Scientist: Which surface of the target does this binder cover?

Colleague: The target is an NTF2 domain-containing protein from seed plants. The binder, an antibody Fv, covers part of its first helix, a nearby polar stretch, and a loop and strand near the C-terminus. Nothing here has been made or assayed, so all structures and outcomes are computed.

Scientist: Here is the target sequence: MDPDTVAKAFVEHYYNMFDSNRAGLANLYQDASMLTFEGQKTQGSQNIVAKLTALPFHQCKHHITTVDCQPSGPAGGMLVFVSGNLQLAGEQHALKFSQMFHLMPTPQGSYYVYNDIFRLNYA

And here is the starting design: VH: QVQLQQSGADLVRPGASVKLSCTASGFLILIQAIHWVKQRPEQGLEWIGRISPIADTAKYAPKFQDKATLTADTSSNTAYLQLSSLTSEDTAVYYCGRFGQNSSWGQGTTLTVSS VL: DIVMTQSQKLMSTSVGDRVSITCKASQIVNDYLAWYQQKPGQSPKPLIYLASKRQTGVPDRFTGSGSGTDFTLTINNVQSDDLADYFCLQDYSTPLTFGAGTKLELK

Predicted starting complex, target first:
């Protein structure tokens, strides 16, 4: 399966889960994972999901504009860069955002979000 | 919720082939490898292999290299274990699962090979 | 293949006891050792990953320890619901291999 197809499927799954059942995102992170959300760093799957569920995004919808991916080196990792719009309930205008995921393999043959960087784009 | 739903019990004749299924919900098998395990009452748990669709690879224990074929359909989020040239030694319960952090197992499929 | 040896096939205990189940690998597996619980007629339930880390929802009375080749699952304050078979798994290298299991039963 080509990397672009994989990246698009991952991104669709991620934001569907984020928008509908955010606690389920715990399955994509591990203890080694790090999230930087608007400059604030959070380490570990439990802490990351707690951070995401505490965001003032009670009802939201991500609309994806672009998905890019590249291999991240010889260890089998994948960088996924996303841009799009975040619609919050009760807001007239969507917020533009960018997000980078670094997917890494496990010895068990699975992949997880090793690094995650999220930014709202104001300009 | 995370679930791995396996196909139902099967009774087959020696020499035939069978294809067992394992459908995941709550995660993508595209990025979460599915492992297969055989359990017989007196032989314990034996790892058959795993399929990792993102890496486009399947790996097998040497014992199962010529017996088992692992495939996946990422559009239906379903993994398959095909067993060929069945004998009474293939009578067992077969589990699918994911390992590591966030491990989970299917409910198992009982396969009986009988004349 | 890495052989995983659980030397105790059967252990008898009482409710409230502390029990230790051992698992030894024939080669170094670093921390890639998991523990599973299995009751008759059920699929294995994950307990421990990476030798010492509890899976989500596993009570604190289950602890894993060890590294390299020698591993232990300790159950503190054993309860009747803990009476089951316990298996170790090395997930360091393929083929993945399981211990033969330790059955925990009531005295």
């Amino acid at each position: 399966m080509d990397p672009d197809t994989v990246a698009k499927a991952f991104v669709e799954h991620y934001y569907n889960m984020f928008d509908s059942n955010r606690a389920g995102l715990a399955n994509l992170y591990q203890d080694a994972s790090m999230l930087t959300f608007e400059g604030q760093k959070t380490q570990g799957s439990q802490n990351i999901v707690a951070k995401l569920t505490a965001l003032p995004f009670h009802q939201c919808k991500h609309h994806i504009t672009t998905v890019d991916c590249q291999p991240s080196g010889p260890a089998g990792g994948m960088l996924v860069f996303v841009s799009g719009n975040l619609q919050l309930a009760g807001e007239q205008h969507a917020l533009k955002f960018s997000q980078m995921f670094h997917l890494m393999p496990t010895p068990q043959g699975s992949y997880y979000v090793y690094n995650d960087i999220f930014r709202l784009n104001y300009a | 919720q995370v679930q791995l739903q396996q196909s139902g019990a099967d009774l087959v004749r020696p020499g035939a082939s069978v294809k067992l299924s394992c459908t995941a919900s709550g995660f993508l098998i595209l990025i979460q490898a599915i492992h297969w395990v055989k359990q017989r009452p007196e032989q314990g748990l034996e790892w058959i292999g795993r399929i990792s669709p993102i890496a486009d690879t399947a790996k097998y224990a040497p014992k199962f290299q010529d017996k088992a074929t692992l495939t996946a359909d990422t559009s239906s989020n379903t993994a398959y274990l095909q067993l060929s040239s069945l004998t009474s030694e293939d009578t067992a319960v077969y589990y699918c699962g994911r390992f590591g952090q966030n491990s989970s197992w299917g409910q198992g499929t009982t396969l009986t090979v009988s004349s | 293949d890495i052989v995983m040896t659980q030397s105790q096939k059967l252990m008898s205990t009482s409710v409230g006891d502390r029990v230790s189940i051992t698992c030894k690998a024939s080669q170094i597996v670093n921390d890639y050792l998991a523990w599973y619980q299995q009751k008759p007629g059920q699929s294995p339930k994950p307990l421990i990953y990476l030798a010492s880390k509890r899976q989500t929802g596993v009570p604190d009375r289950f602890t894993g320890s060890g590294s390299g080749t020698d591993f232990t699952l300790t159950i503190n304050n054993v309860q009747s619901d803990d009476l089951a078979d316990y298996f170790c798994l090395q997930d360091y290298s393929t083929p993945l291999t399981f211990g033969a299991g330790t059955k925990l039963e009531l005295k």

I number each chain sequentially, without an antibody scheme. Binder residues carry HC or LC, for heavy or light chain, and unprefixed residues are the target's. As a first step, how would you characterise the effect of HC I31→L + LC Y32→L?

Colleague: Binding is predicted to suffer. HC L31 keeps the isoleucine's contact with F10 and its backbone hydrogen bond to Y111, and also leans on Y111. LC L32 still meets P107. However, HC H35 no longer nestles against Q108, nor HC R50 against G109, so the fit around that loop may loosen. The starting design remains the best so far.

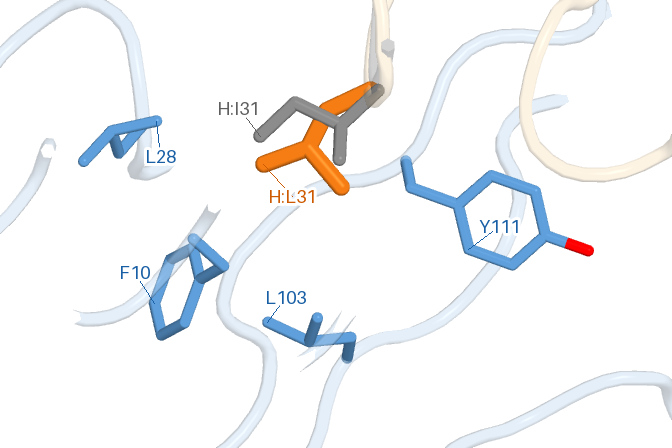
HC I31→L with target F10, L28, L103 and Y111, showing the old side chain in gray, the new in orange and the target's residues in blue. Each close-up shows one of several predicted models, with close polar atoms joined by dashes; only those that persist from model to model count as bonds in the text.

Scientist: True or false: with HC L30→A + HC I31→E + HC A33→P + HC I54→Y, the binder no longer binds as well as the best design so far.

Colleague: True, it is predicted to bind far less well, with no reliable pose. HC L30, I31 and I54 cover a nonpolar patch made of M1, V6, F10 and Y111, where a glutamate would probably be hard to bury. Proline could also disturb the backbone bond from HC A33 to S110.

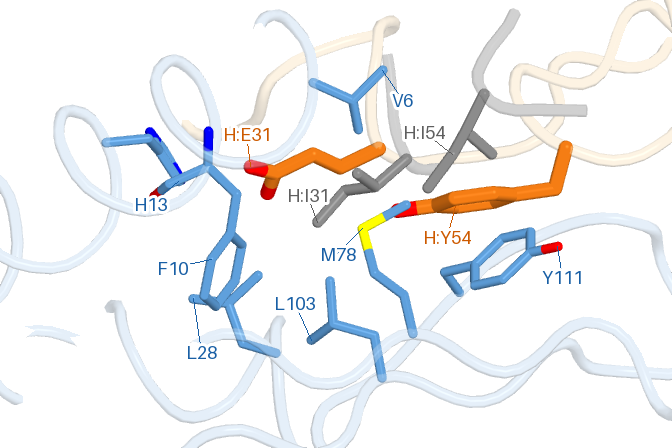
HC I54→Y + HC I31→E, overlaid on the earlier pose, with target V6, F10, H13 and Y111.

Scientist: What is the impact of HC H35→S + HC D56→Q + HC Q101→R + LC Y49→D on binding strength?

Colleague: Predicted strength drops sharply. HC H35 bonds to the Q108 backbone, HC Q101 to D31 and S45, and LC Y49 to D31, yet none of their replacements holds a stable contact. The new aspartate may also repel D31. HC position 56 only grazes M1 either way.

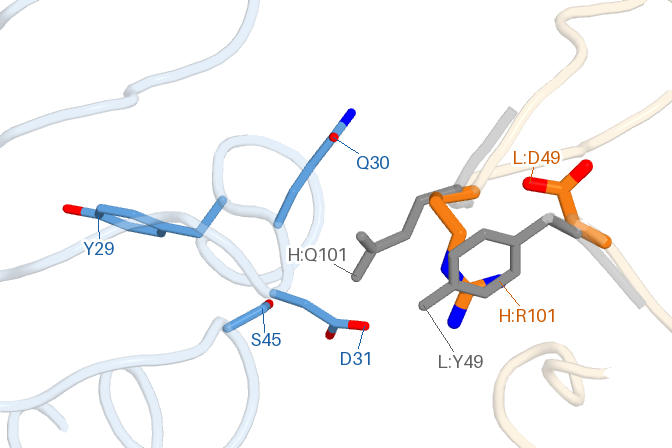
HC Q101→R + LC Y49→D with target Y29, Q30, D31 and S45.

Scientist: Characterise the effect of HC R98→D + LC D91→I.

Colleague: Modelled binding suffers. The short aspartate loses the hydrogen bond HC R98 makes to N27. LC I91 still touches Q108 and bonds through its backbone, but its side chain cannot hydrogen-bond as the aspartate's does. HC R50 also lets go of P107, and new contacts elsewhere with N27 apparently fail to compensate.

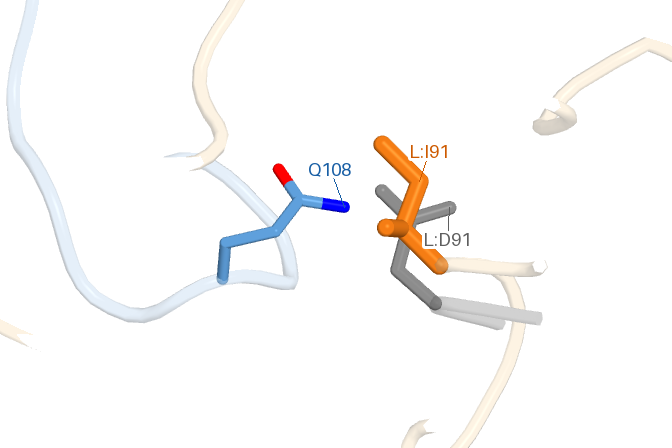
LC D91→I with target Q108.

Scientist: True or false: HC L30→M + HC S52→T + LC Y32→R + LC Y49→R leaves it binding less well.

Colleague: True, according to the prediction. HC M30 trades M1 for A9 while keeping V6, HC T52 retains the bond to G109 and adds Y111, and LC R32 stays against P107. LC R49 even turns a hydrogen bond with D31 into a salt bridge. HC N102 loses its bond to A26, but the contacts don't clearly explain the decline.

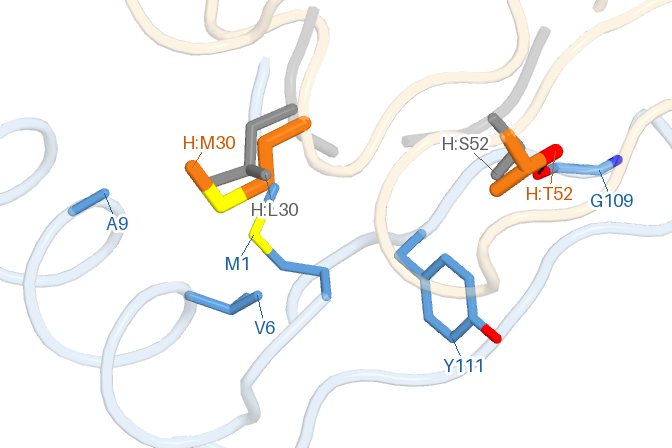
HC L30→M + HC S52→T with target M1, V6, A9, G109 and Y111.

Scientist: Identify the impact of HC G26→E + HC Q32→E + HC S52→L + HC R98→P.

Colleague: Computed binding strength decreases, and the binder shifts. HC L52 rests on Y111 but lacks the serine's bond to G109, and HC P98 gives up N27. HC E32 bonds to N27 and S110 in place of Y111, while HC position 26 stays peripheral. HC L30 comes away from M1 and V6, which may be part of the cost.

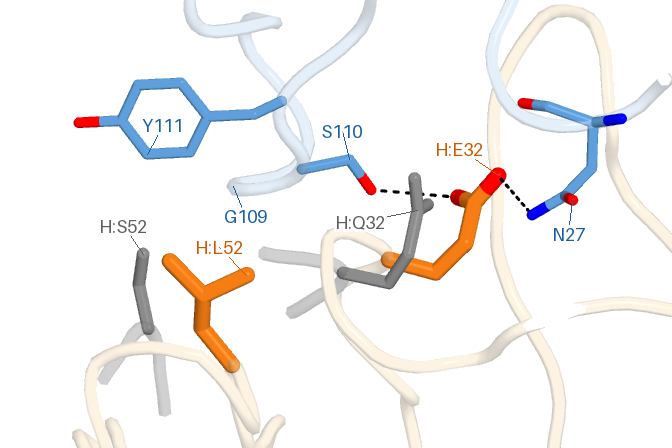
HC Q32→E + HC S52→L with target N27, G109, S110 and Y111.

Scientist: How does binding fare with HC L30→T + HC R50→K + HC S52→D + LC Y32→F?

Colleague: It is expected to suffer badly, and no dependable pose emerges. HC R50 and S52 bond to the backbone from P107 to G109. Lysine lacks arginine's broad spread of hydrogen-bond donors, and aspartate cannot donate to a carbonyl, so that grip may fail. Threonine also offers V6 less nonpolar surface.

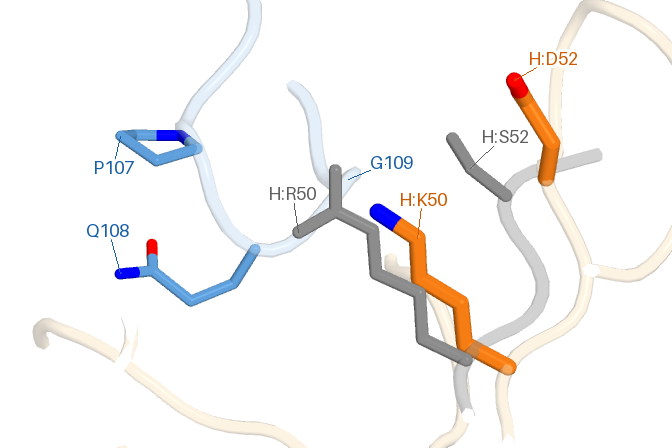
HC R50→K + HC S52→D with target P107, Q108 and G109.

Scientist: True or false: HC I54→L + HC F99→N + HC Q101→E + LC Y49→F weakens binding.

Colleague: True, and heavily so in the prediction, which cannot place the binder with confidence. HC E101 would bring a negative charge up to D31, just as LC F49 removes a hydroxyl that bonds to it. That is a plausible cause, though the replacements facing V6 and Q108 could contribute.

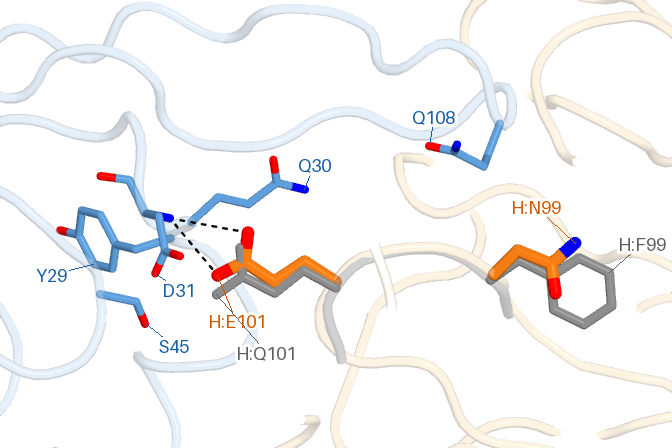
HC Q101→E + HC F99→N with target Y29, Q30, D31, S45 and Q108.

Scientist: What do HC F99→A + LC K53→R do to binding strength?

Colleague: Predicted strength increases. HC A99 still touches Q108 without the ring, and LC R53 keeps the salt bridge to D31 while also lying against it. LC D91 adds a backbone bond to Q108, and HC Q32 moves from Y111 to the N27 backbone and S110. Either more room for Q108 or a closer fit at D31 could be responsible. Both replacements carry forward in the new best design so far.

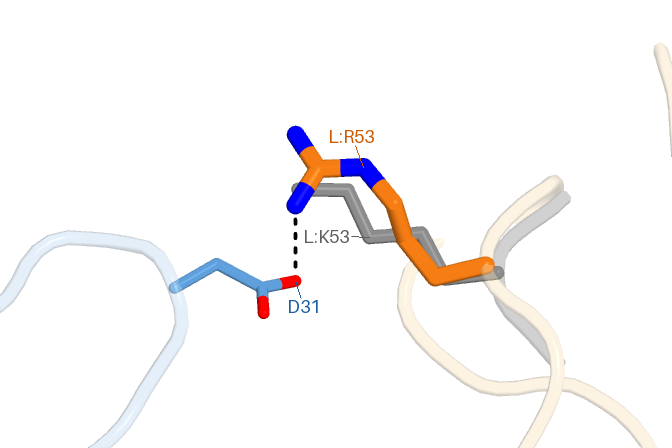
LC K53→R with target D31.

Scientist: Characterise the effect of HC I31→L + HC Q32→H + HC A33→S + HC Q101→N on that design.

Colleague: Predicted binding suffers greatly, leaving no trustworthy pose. HC residues 31 to 33 run along G109 to Y111 and bond through their backbone, so altering them together may spoil the alignment. Asparagine, being shorter than glutamine, might also fall short of D31 and S45.

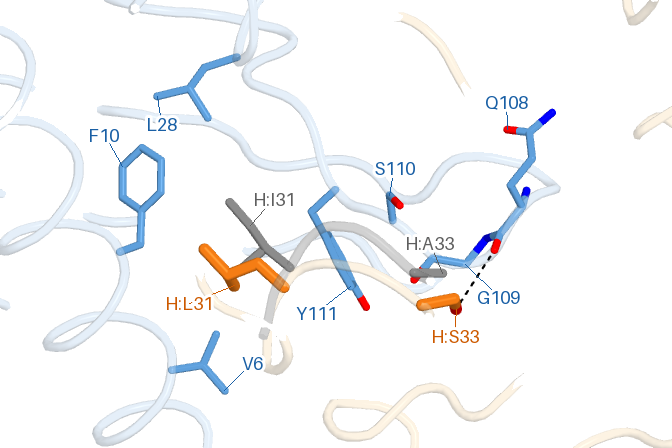
HC I31→L + HC A33→S with target F10, G109, S110 and Y111.

Scientist: True or false: with HC H35→Y + HC S52→H + HC A99→K + LC D91→T, it falls behind the best design so far.

Colleague: True, far behind in modelled binding, and its placement is uncertain. All these positions face Q108 or G109. Tyrosine, histidine and lysine are each larger than what they replace, so they may crowd the loop.

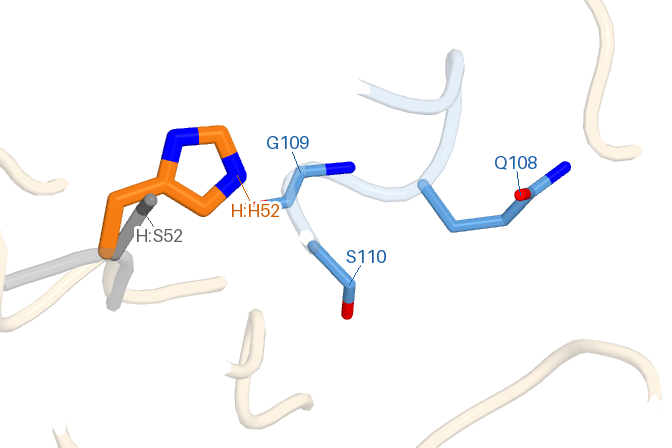
HC S52→H, overlaid on the earlier pose, with target Q108, G109 and S110.

Scientist: Identify the impact of HC I31→L + HC R50→K.

Colleague: Computed binding strength decreases. The leucine again keeps F10 and Y111. The lysine holds only the Q108 backbone, whereas arginine spans P107 to G109, and HC H35 loses Q108 as well. A weaker hold on the loop seems likely, although the leucine also appears in the first step's decline and may share the blame.

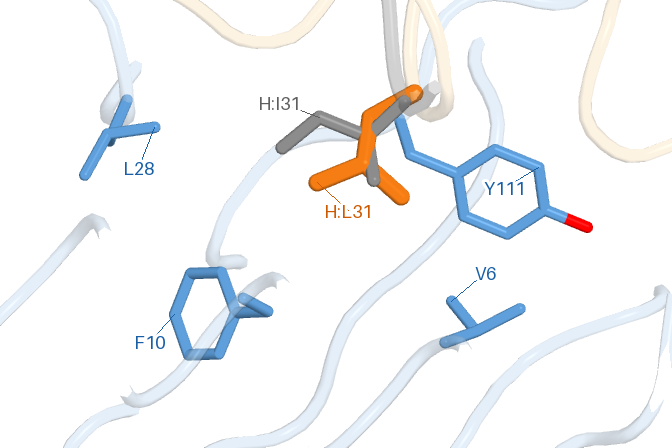
HC I31→L with target V6, F10, L28 and Y111.

Scientist: What effect do HC L28→E + HC S52→R + HC A99→P + LC Y32→N have?

Colleague: Binding is predicted to suffer severely. The HC replacements keep their partners, H13, G109 and Q108 respectively, but LC N32 only brushes the P107 that tyrosine rests on. HC R50 loses its bond to P107, and HC Q32 loses N27 and S110. Those losses may matter, but don't fully explain so large a drop.

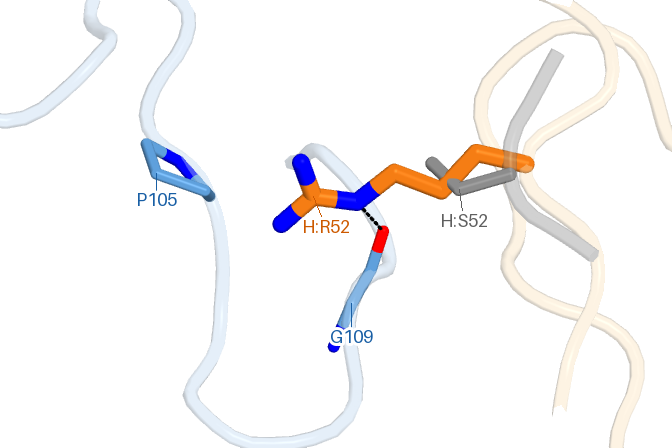
HC S52→R with target P105 and G109.

Scientist: True or false: HC I54→V + HC A55→L makes it bind less well.

Colleague: False; it is predicted to bind about as well. Valine covers V6 and Y111 as isoleucine does. HC L55 reaches Y111, where alanine has no lasting contact, while LC D91 loses its side-chain bond to Q108. The gain and loss may cancel, and neither replacement is kept.

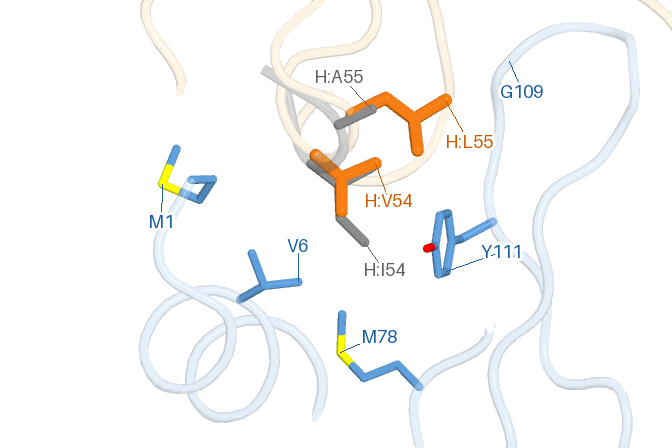
HC I54→V + HC A55→L with target M1, V6, M78, G109 and Y111.

Scientist: How does binding strength respond to HC L30→I + HC Q32→F?

Colleague: It decreases in the prediction. HC I30 adds A9 to M1 and V6, and HC F32 lies against the target's N27, L28 and S110. But the ring cannot make glutamine's bond to the N27 backbone, and HC Q101 loses its bonds to D31 and S45. The extra nonpolar contact apparently doesn't repay those polar losses.

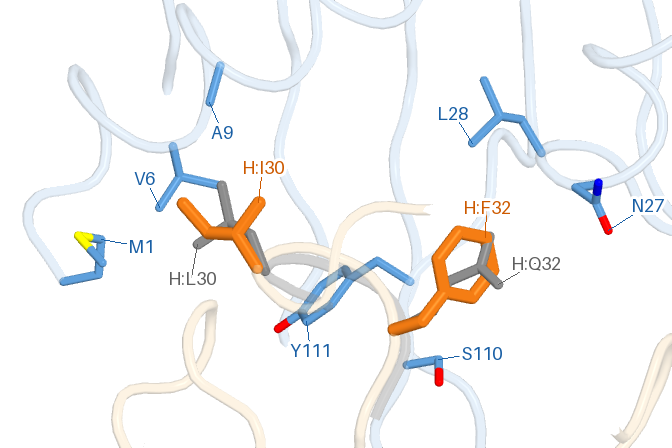
HC Q32→F + HC L30→I with target M1, V6, A9, N27, L28 and S110.

Scientist: Characterise the effect of HC F27→D + HC L30→D.

Colleague: Expected binding suffers greatly, with no credible pose. HC D30 would put a charge against the nonpolar M1 and V6. HC F27 hardly reaches H13, but may support the shape of its own loop, which aspartate would do poorly.

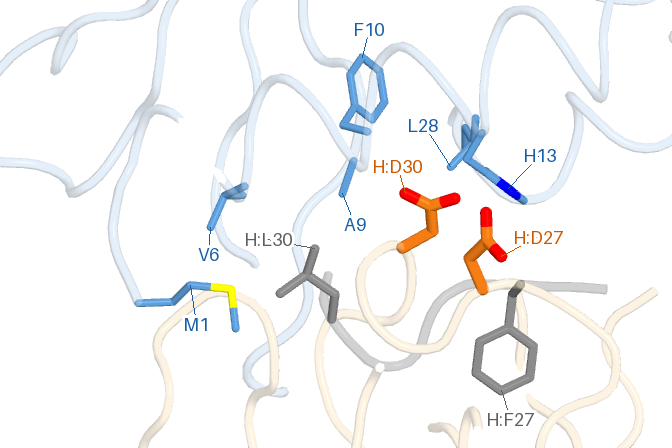
HC L30→D + HC F27→D, overlaid on the earlier pose, with target M1, V6, A9, F10 and H13.

Scientist: True or false: with HC I54→V + LC Y32→E + LC D91→E + LC Y92→L, it no longer matches the best design so far.

Colleague: False; it is predicted to bind better. LC E32 exchanges tyrosine's contact with P107 for a hydrogen bond to Q108. LC E91 keeps its backbone bond and close fit to Q108, but loses the side-chain bond. HC V54 still covers V6 and Y111, and LC position 92 only skims P107 either way. The new bond may help, as a carboxylate suits glutamine's amide, but no replacement is isolated. All carry forward.

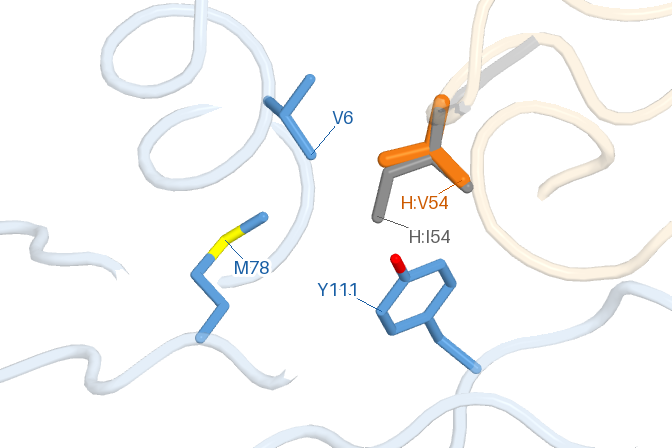
HC I54→V with target V6, M78 and Y111.

Scientist: Which design is best overall?

Colleague: That one, with a confidently modelled interface and better predicted binding than the start. It carries HC I54→V + HC F99→A + LC Y32→E + LC K53→R + LC D91→E + LC Y92→L.

Its sequence is: VH: QVQLQQSGADLVRPGASVKLSCTASGFLILIQAIHWVKQRPEQGLEWIGRISPVADTAKYAPKFQDKATLTADTSSNTAYLQLSSLTSEDTAVYYCGRAGQNSSWGQGTTLTVSS VL: DIVMTQSQKLMSTSVGDRVSITCKASQIVNDELAWYQQKPGQSPKPLIYLASRRQTGVPDRFTGSGSGTDFTLTINNVQSDDLADYFCLQELSTPLTFGAGTKLELK

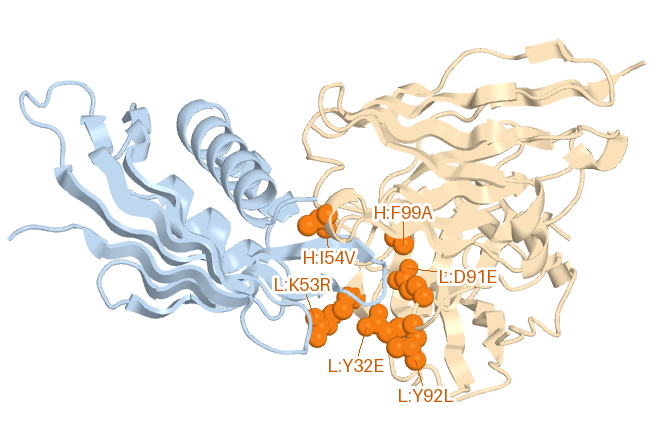
The final complex, with the target pale blue, the binder pale orange and side chains that differ from the start as orange spheres.

Scientist: So what does this target want from a binder?

Colleague: The predictions favor aliphatic side chains over the nonpolar patch: HC L30 on M1 and V6, HC I31 on F10, and valine or isoleucine at HC 54 on V6 and Y111. Around the P107 to G109 loop, they favor hydrogen bonds from HC H35, R50 and S52, a small HC A99, and glutamates at LC 32 and 91. The backbone of HC I31 and A33 holds Y111 and S110. At N27 they favor the donors HC Q32 and R98, and at D31 they favor HC Q101, LC Y49 and a positive LC R53.

Because replacements come in groups, each preference is an inference. The predictions argue against charges on the nonpolar patch, acids beside D31, bulky residues at HC 35 and 52, and trading established hydrogen bonds for extra nonpolar contact.